An isoleucine on a strand of the archaeal thiamine biosynthesis protein ThiS lay where a strand of an 87-residue minibinder met this target, backbone to backbone. Every structure and binding effect described here was computed, and none was measured.

Target sequence: MMPEVNDVLRIEMIRDDLESEEKKQLKLEEKTDVKQLLDKQGIERQEVLVSRNGTILTDNHEIKDGDEIRVMDVIAGG

Starting binder: SILIPVVMPNGEHVTVFLEDLVDVLRRFFEMDRDKLGGRISPKDLKRLGQRVEDAASRIEASEDLAEIQRIMQNAVDAIRAARDAAQ

A model of the two together, with the target as the first chain:
Amino acid sequence: MMPEVNDVLRIEMIRDDLESEEKKQLKLEEKTDVKQLLDKQGIERQEVLVSRNGTILTDNHEIKDGDEIRVMDVIAGG
Amino acid sequence: SILIPVVMPNGEHVTVFLEDLVDVLRRFFEMDRDKLGGRISPKDLKRLGQRVEDAASRIEASEDLAEIQRIMQNAVDAIRAARDAAQ
Repeated sequence: MMPEVNDVLRIEMIRDDLESEEKKQLKLEEKTDVKQLLDKQGIERQEVLVSRNGTILTDNHEIKDGDEIRVMDVIAGG
Repeated sequence: SILIPVVMPNGEHVTVFLEDLVDVLRRFFEMDRDKLGGRISPKDLKRLGQRVEDAASRIEASEDLAEIQRIMQNAVDAIRAARDAAQ
């Protein structure tokens, strides 16, 4: 994969907000932050927390090529 | 950026950017508030919220990373304990 083109990112999204863990690969064709990623996936931002490699991200953090993004249940605290 | 280790109310080990700590703490409390509101007294829920805001103020006032982490974790542990008691 050549990073010279800024219009495609490949990430792994782990849905840990469901009863069973689900993993999928995503291809992002434009610059994307956490808010936009969740919107594209139909995930309610206020019902989840998002981490990258174990670090909690806020809505405006930019997603980078190769990121492993974990979406965690808000109720993970419950 | 400085990363602070936190054990979430659900027991998961994460890190949080120092500049995000207060927002994340408040979010942990807000996410559990509706669940707790039906299971513990309004007085106890108010007390928990006051503890969360006191911790937030102390975090913002401190320049000691070890103190900040301890204040954060103590507040998070209080949220977990309240949830566990409420079942």

The binder's second strand paired with target Gly54 and that isoleucine, Ile56, while its first helix crossed target Leu49. Each variant was built on the template, the best design up to that point. Substituted residues always belong to the binder, and the residues they touch belong to the target.

N10Y changed a loop asparagine that had no steady contact with the target. Predicted binding was essentially unchanged, and the starting design remained the template. The tyrosine lay against target Val74, but this added contact apparently brought little net benefit.

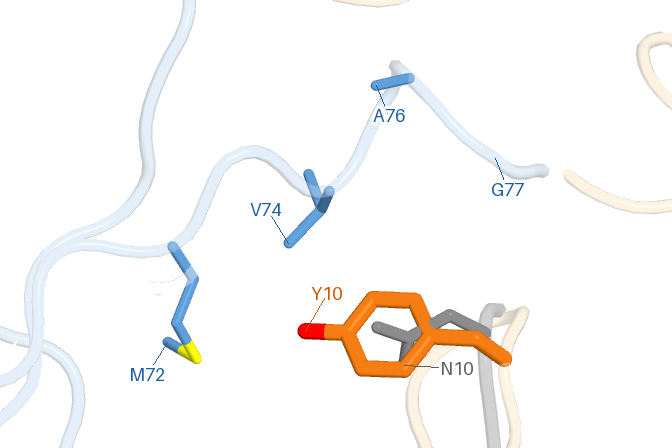
N10Y is shown near target Met72, Val74, Ala76 and Gly77, with the old side chain gray, the new one orange and target residues blue. Dashes in these pictures mark polar contacts in a single prediction; the text counts only contacts that most of the models share.

N10D/T15I altered the same asparagine along with second-strand Thr15, which made the backbone pairing and hydrogen-bonded to target Thr55. The variant ranked far worse. Asp10 only grazed target Ala76, while Ile15 kept the pairing but exchanged the Thr55 hydrogen bond for packing. Either the new charge or the altered strand residue could have been responsible.

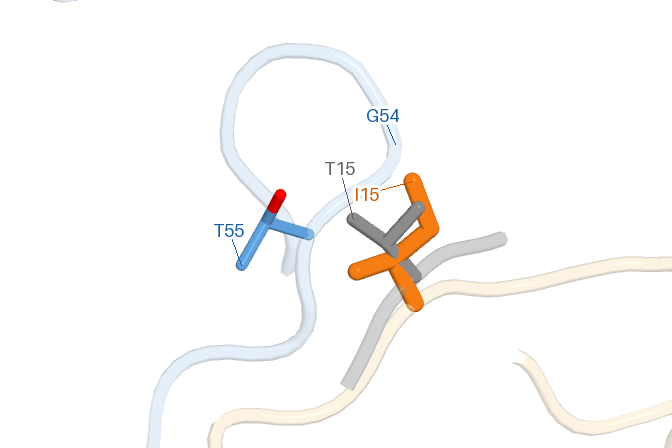
T15I is shown with target Gly54 and Thr55.

F28I replaced a first-helix phenylalanine that rested on target Leu49. It was predicted to improve binding and became the template. Ile28 only brushed Leu49 and Ile75, but binder Met8 now reached target Ile56 and Val74, and binder Pro9 reached Ile75. The smaller side chain probably let the neighbouring strand and loop settle onto this hydrophobic surface.

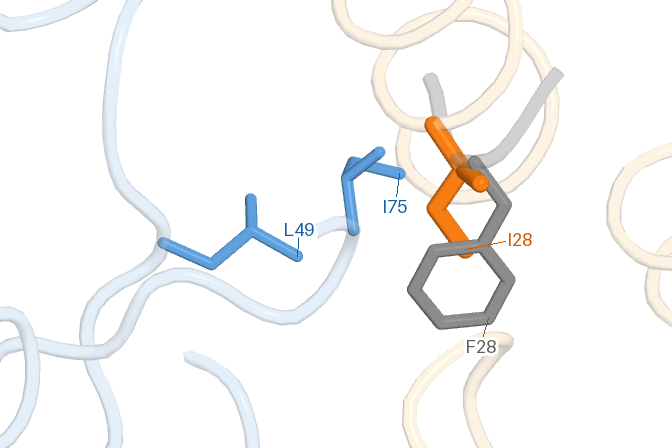
F28I is shown with target Leu49 and Ile75.

D23T/D34R exchanged two first-helix aspartates, neither in steady contact with the target. This variant scored above the template and was carried forward. Thr23 lightly touched target Thr58, while Arg34 lay against Gln46 and formed a salt bridge with Glu47. Removing negative charge near an acidic target residue may have helped, although neither substitution was tested alone.

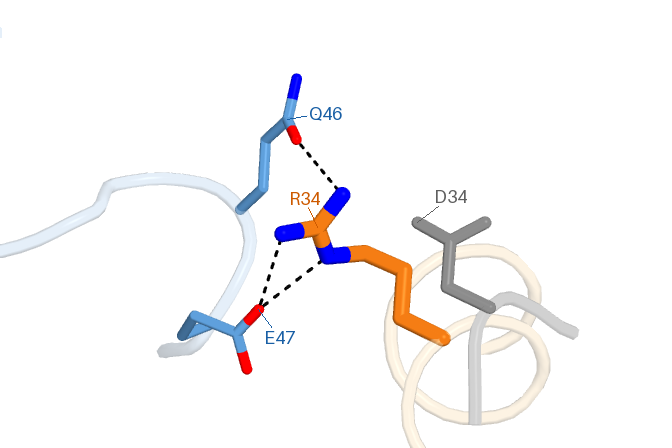
D34R is shown with target Gln46 and Glu47.

V16I/M31L changed second-strand Val16, which touched target Ile56, and first-helix Met31, which sat among target Glu47, Val48, Leu49 and Ile75. Predicted binding was reduced. Both new residues kept those partners, but elsewhere binder Met8 lost Ile56, Pro9 lost Val74, and Asn10 lost a hydrogen bond it had by then formed with the target's Asp73 backbone. Even conservative changes of shape may have shifted the adjoining loop.

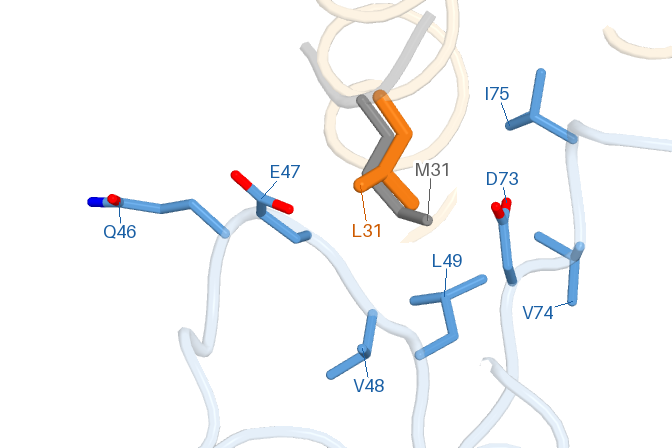
M31L is shown with target Gln46 to Leu49 and Asp73 to Ile75.

R34L/R83T replaced the arginine that contacted target Gln46 and Glu47, together with third-helix Arg83, which leaned on target Ile75. The pair ranked better and gave the next template. Leu34 retained Gln46 without the salt bridge, and Thr83 skimmed Ile75 and Ala76. The bridge was evidently dispensable in this combination, though the contacts did not explain the gain.

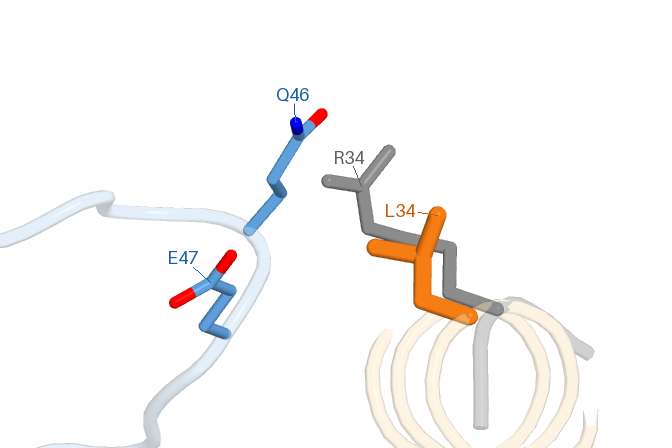
R34L is shown with target Gln46 and Glu47.

F17H swapped the second-strand ring that lay against target Thr55 and His61. Predicted binding stayed about level, so the template was kept. Histidine retained only Thr55, suggesting that the His61 contact contributed little.

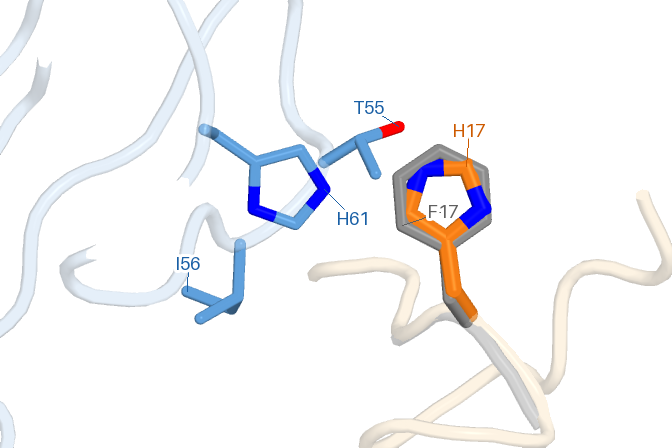
F17H is shown with target Thr55, Ile56 and His61.

M31H altered only the methionine lodged among target Glu47, Val48, Leu49 and Ile75. It was predicted to impair binding severely. Histidine hydrogen-bonded to Asp73 and the Glu47 backbone and touched Val74 and Ile75, but left Val48 and Leu49. Binder Met8 also lost Leu49 and Ile56, and binder Leu34 lost Gln46. New polar bonds seemingly could not replace the fit of a flexible, nonpolar chain.

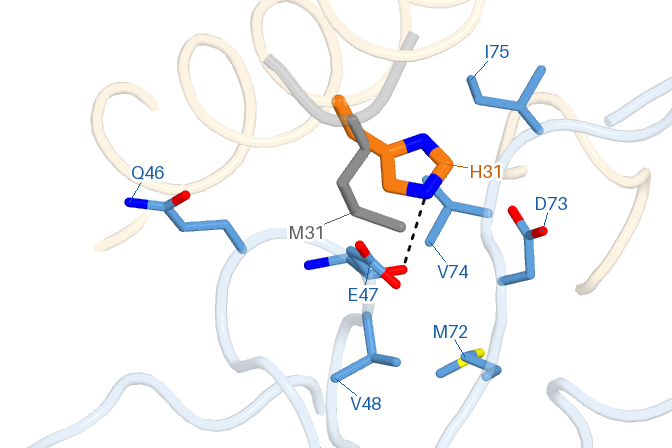
M31H is shown with target Gln46 to Val48 and Met72 to Ile75.

P9Y replaced the loop proline that rested against target Val74 and Ile75. The variant scored far below the template. Tyrosine kept only Ile75, and neighbouring binder Asn10 lost its hydrogen bonds to the backbone of target Asp73 and Val74. Proline restricts backbone rotation, so it probably held the loop in a shape suited to those bonds.

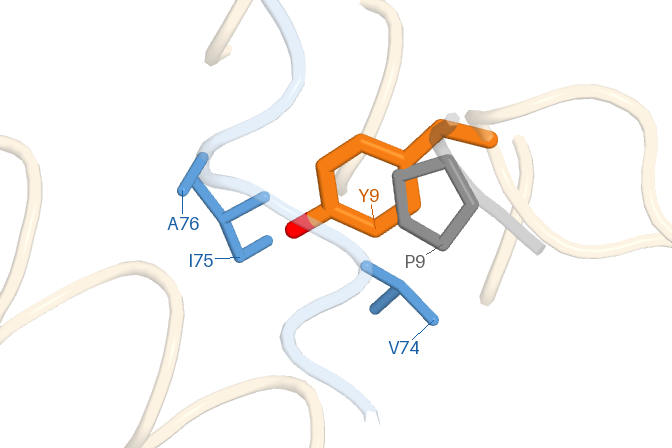
P9Y is shown with target Val74, Ile75 and Ala76.

P9W/K35H changed that proline and first-helix Lys35, which formed a salt bridge with target Asp73 and touched Ile75. Predicted binding was greatly reduced. Trp9 met Leu49 and Val74, and His35 met Val74 and Ile75, but the salt bridge disappeared, as did the hydrogen bonds from binder Asn10. Loop disruption was again a plausible cause, with the lysine's share unresolved.

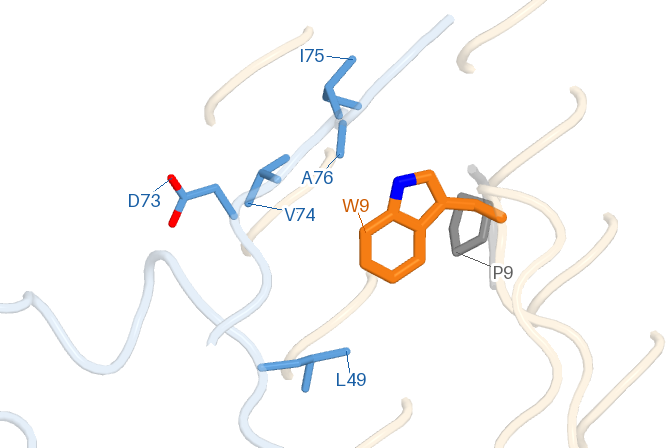
P9W is shown with target Leu49 and Asp73 to Ala76.

N10Y/M31Y put tyrosines in place of Asn10, now bonded to target Asp73 and Val74, and Met31, which spanned target Glu47 to Leu49 and Ile75. The result was expected to be a much weaker binder. Tyr10 made no steady contact, Tyr31 touched Glu47, Leu49 and Val74, and binder Met8 lost its hydrophobic partners. The earlier tolerance of N10Y did not clear it here, because the asparagine now had bonds to lose.

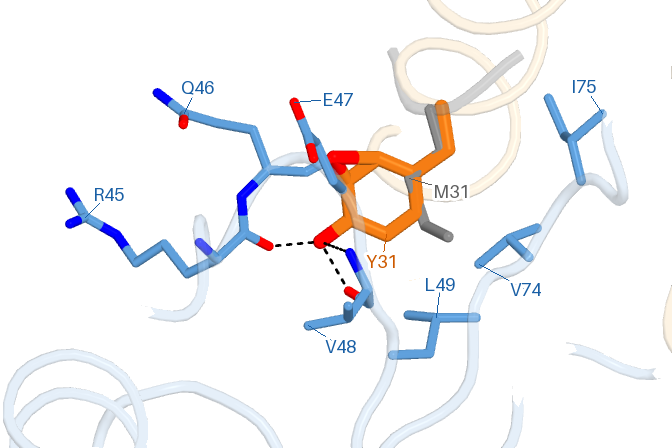
M31Y is shown with target Arg45 to Leu49, Val74 and Ile75.

M31N/T83V changed the same methionine and Thr83, which scarcely reached target Ile75 and Ala76. This pair ranked far worse. Asn31 bonded to the Glu47 backbone and touched Val74 but gave up the methionine's packing, while Val83 stayed at the margin near Ile75. Binder Met8 lost Ile56 and binder Pro9 lost Ile75. The short, polar residue at position 31 was the likelier cause, though it was not isolated.

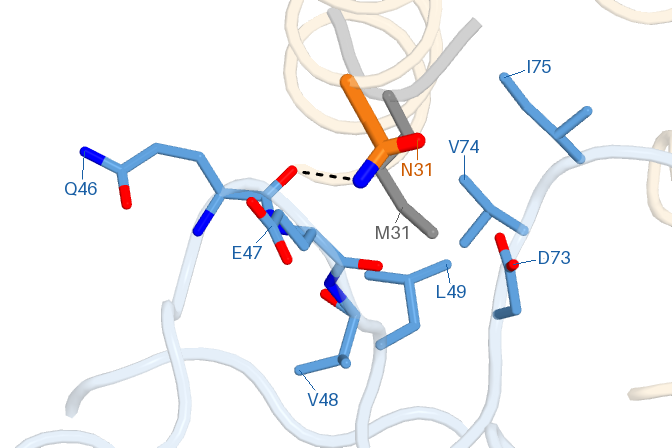
M31N is shown with target Gln46 to Leu49 and Asp73 to Ile75.

L3K/T15L altered first-strand Leu3, which grazed target Thr55, and Thr15, which hydrogen-bonded to it. Predicted binding hardly moved, and the template stood. Both new side chains lay against Thr55, and the backbone pairing survived. The threonine's hydrogen bond thus seemed replaceable, which pointed to Asp10 or isoleucine's particular shape as the problem in N10D/T15I.

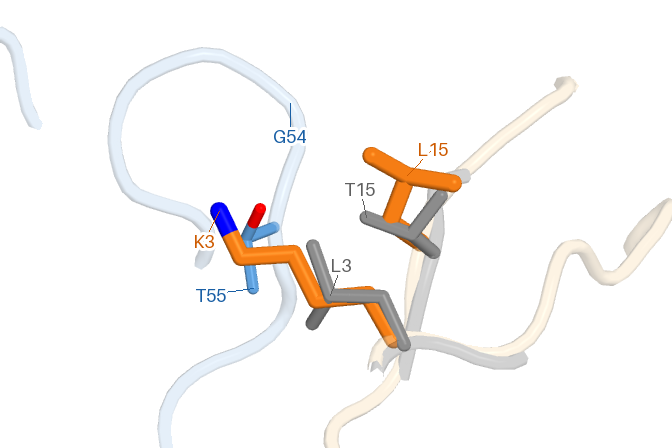
L3K/T15L is shown with target Gly54 and Thr55.

I28W/M31N replaced Ile28, in light contact with target Leu49, Val74 and Ile75, and Met31, seated against the same region one helical turn away. The variant scored well below the template, by a large margin. Trp28 and Asn31 both touched Val74 and bonded to the backbone of Val74 and Gln46, respectively. However, binder Pro9 lost Val74, Asn10 lost its backbone bond to that residue, and Met8 traded target Ile56 for Met72. Crowding at position 28 and lost packing at 31 could both have contributed.

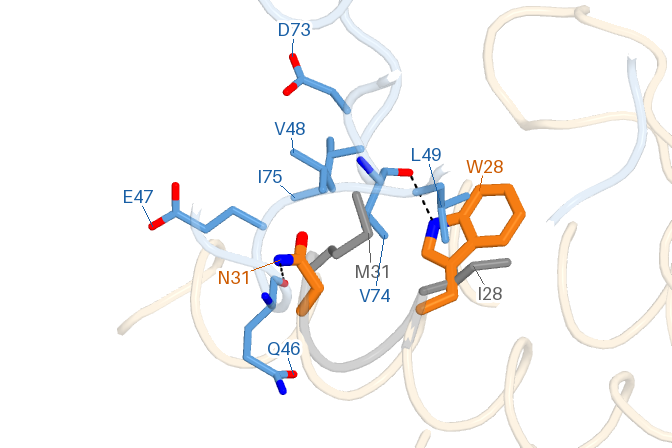
I28W/M31N is shown with target Gln46 to Leu49 and Asp73 to Ile75.

F17N removed the aromatic ring lying on target Thr55 and His61. The variant ranked alongside the template, which was retained. Asparagine made only faint contact with either residue, suggesting, as histidine had, that this position demanded little.

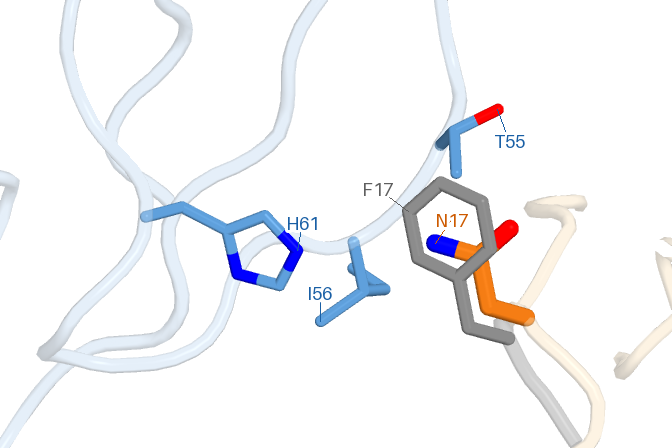
F17N is shown with target Thr55, Ile56 and His61.

I28F put phenylalanine back where isoleucine brushed target Leu49, Val74 and Ile75. It was predicted to impair binding. The ring rested on Leu49 again, but binder Met8 moved from Ile56 to Met72, and binder Met31 lost Glu47 and Ile75. This supported the inference that bulk here came at the expense of neighbouring contacts.

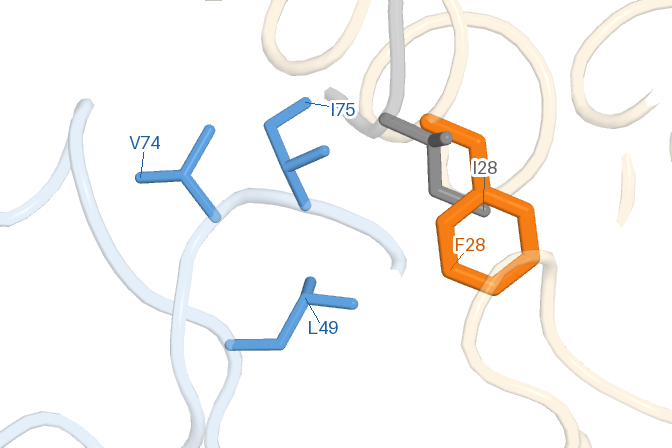
I28F is shown with target Leu49, Val74 and Ile75.

The best design overall was the template established by R34L/R83T. It carried D23T/F28I/D34L/R83T relative to the start, ranked far better than the start, and had a confidently predicted interface.

Final binder: SILIPVVMPNGEHVTVFLEDLVTVLRRIFEMDRLKLGGRISPKDLKRLGQRVEDAASRIEASEDLAEIQRIMQNAVDAIRAATDAAQ

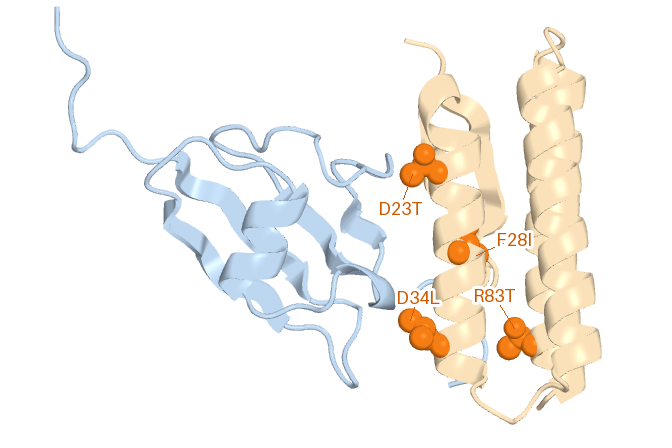
The final complex is shown with the target pale blue, the binder pale orange and the side chains that differ from the start as orange spheres.

The predictions favored a binder that paired its backbone with target Gly54 and Ile56 and covered the hydrophobic surface of Leu49, Ile56, Val74 and Ile75. On the binder, that meant flexible, nonpolar Met31, rigid Pro9 beside hydrogen-bonding Asn10, and a modest aliphatic residue at position 28 that appeared to leave room for Met8. Binder Val14, Val16 and Val24 surrounded target Ile56, Arg27 bonded to the target backbone, and Lys35 paired with target Asp73, although none of these was varied alone.

Uncharged residues at binder positions 23, 34 and 83 were favored in combination, while position 17 tolerated polar replacements and positions 3 and 15 accepted lysine and leucine together. The predictions argued against aromatic rings at 9 or 28, against polar or aromatic residues at 31, and against gaining a local contact while displacing Met8 and the loop that followed it.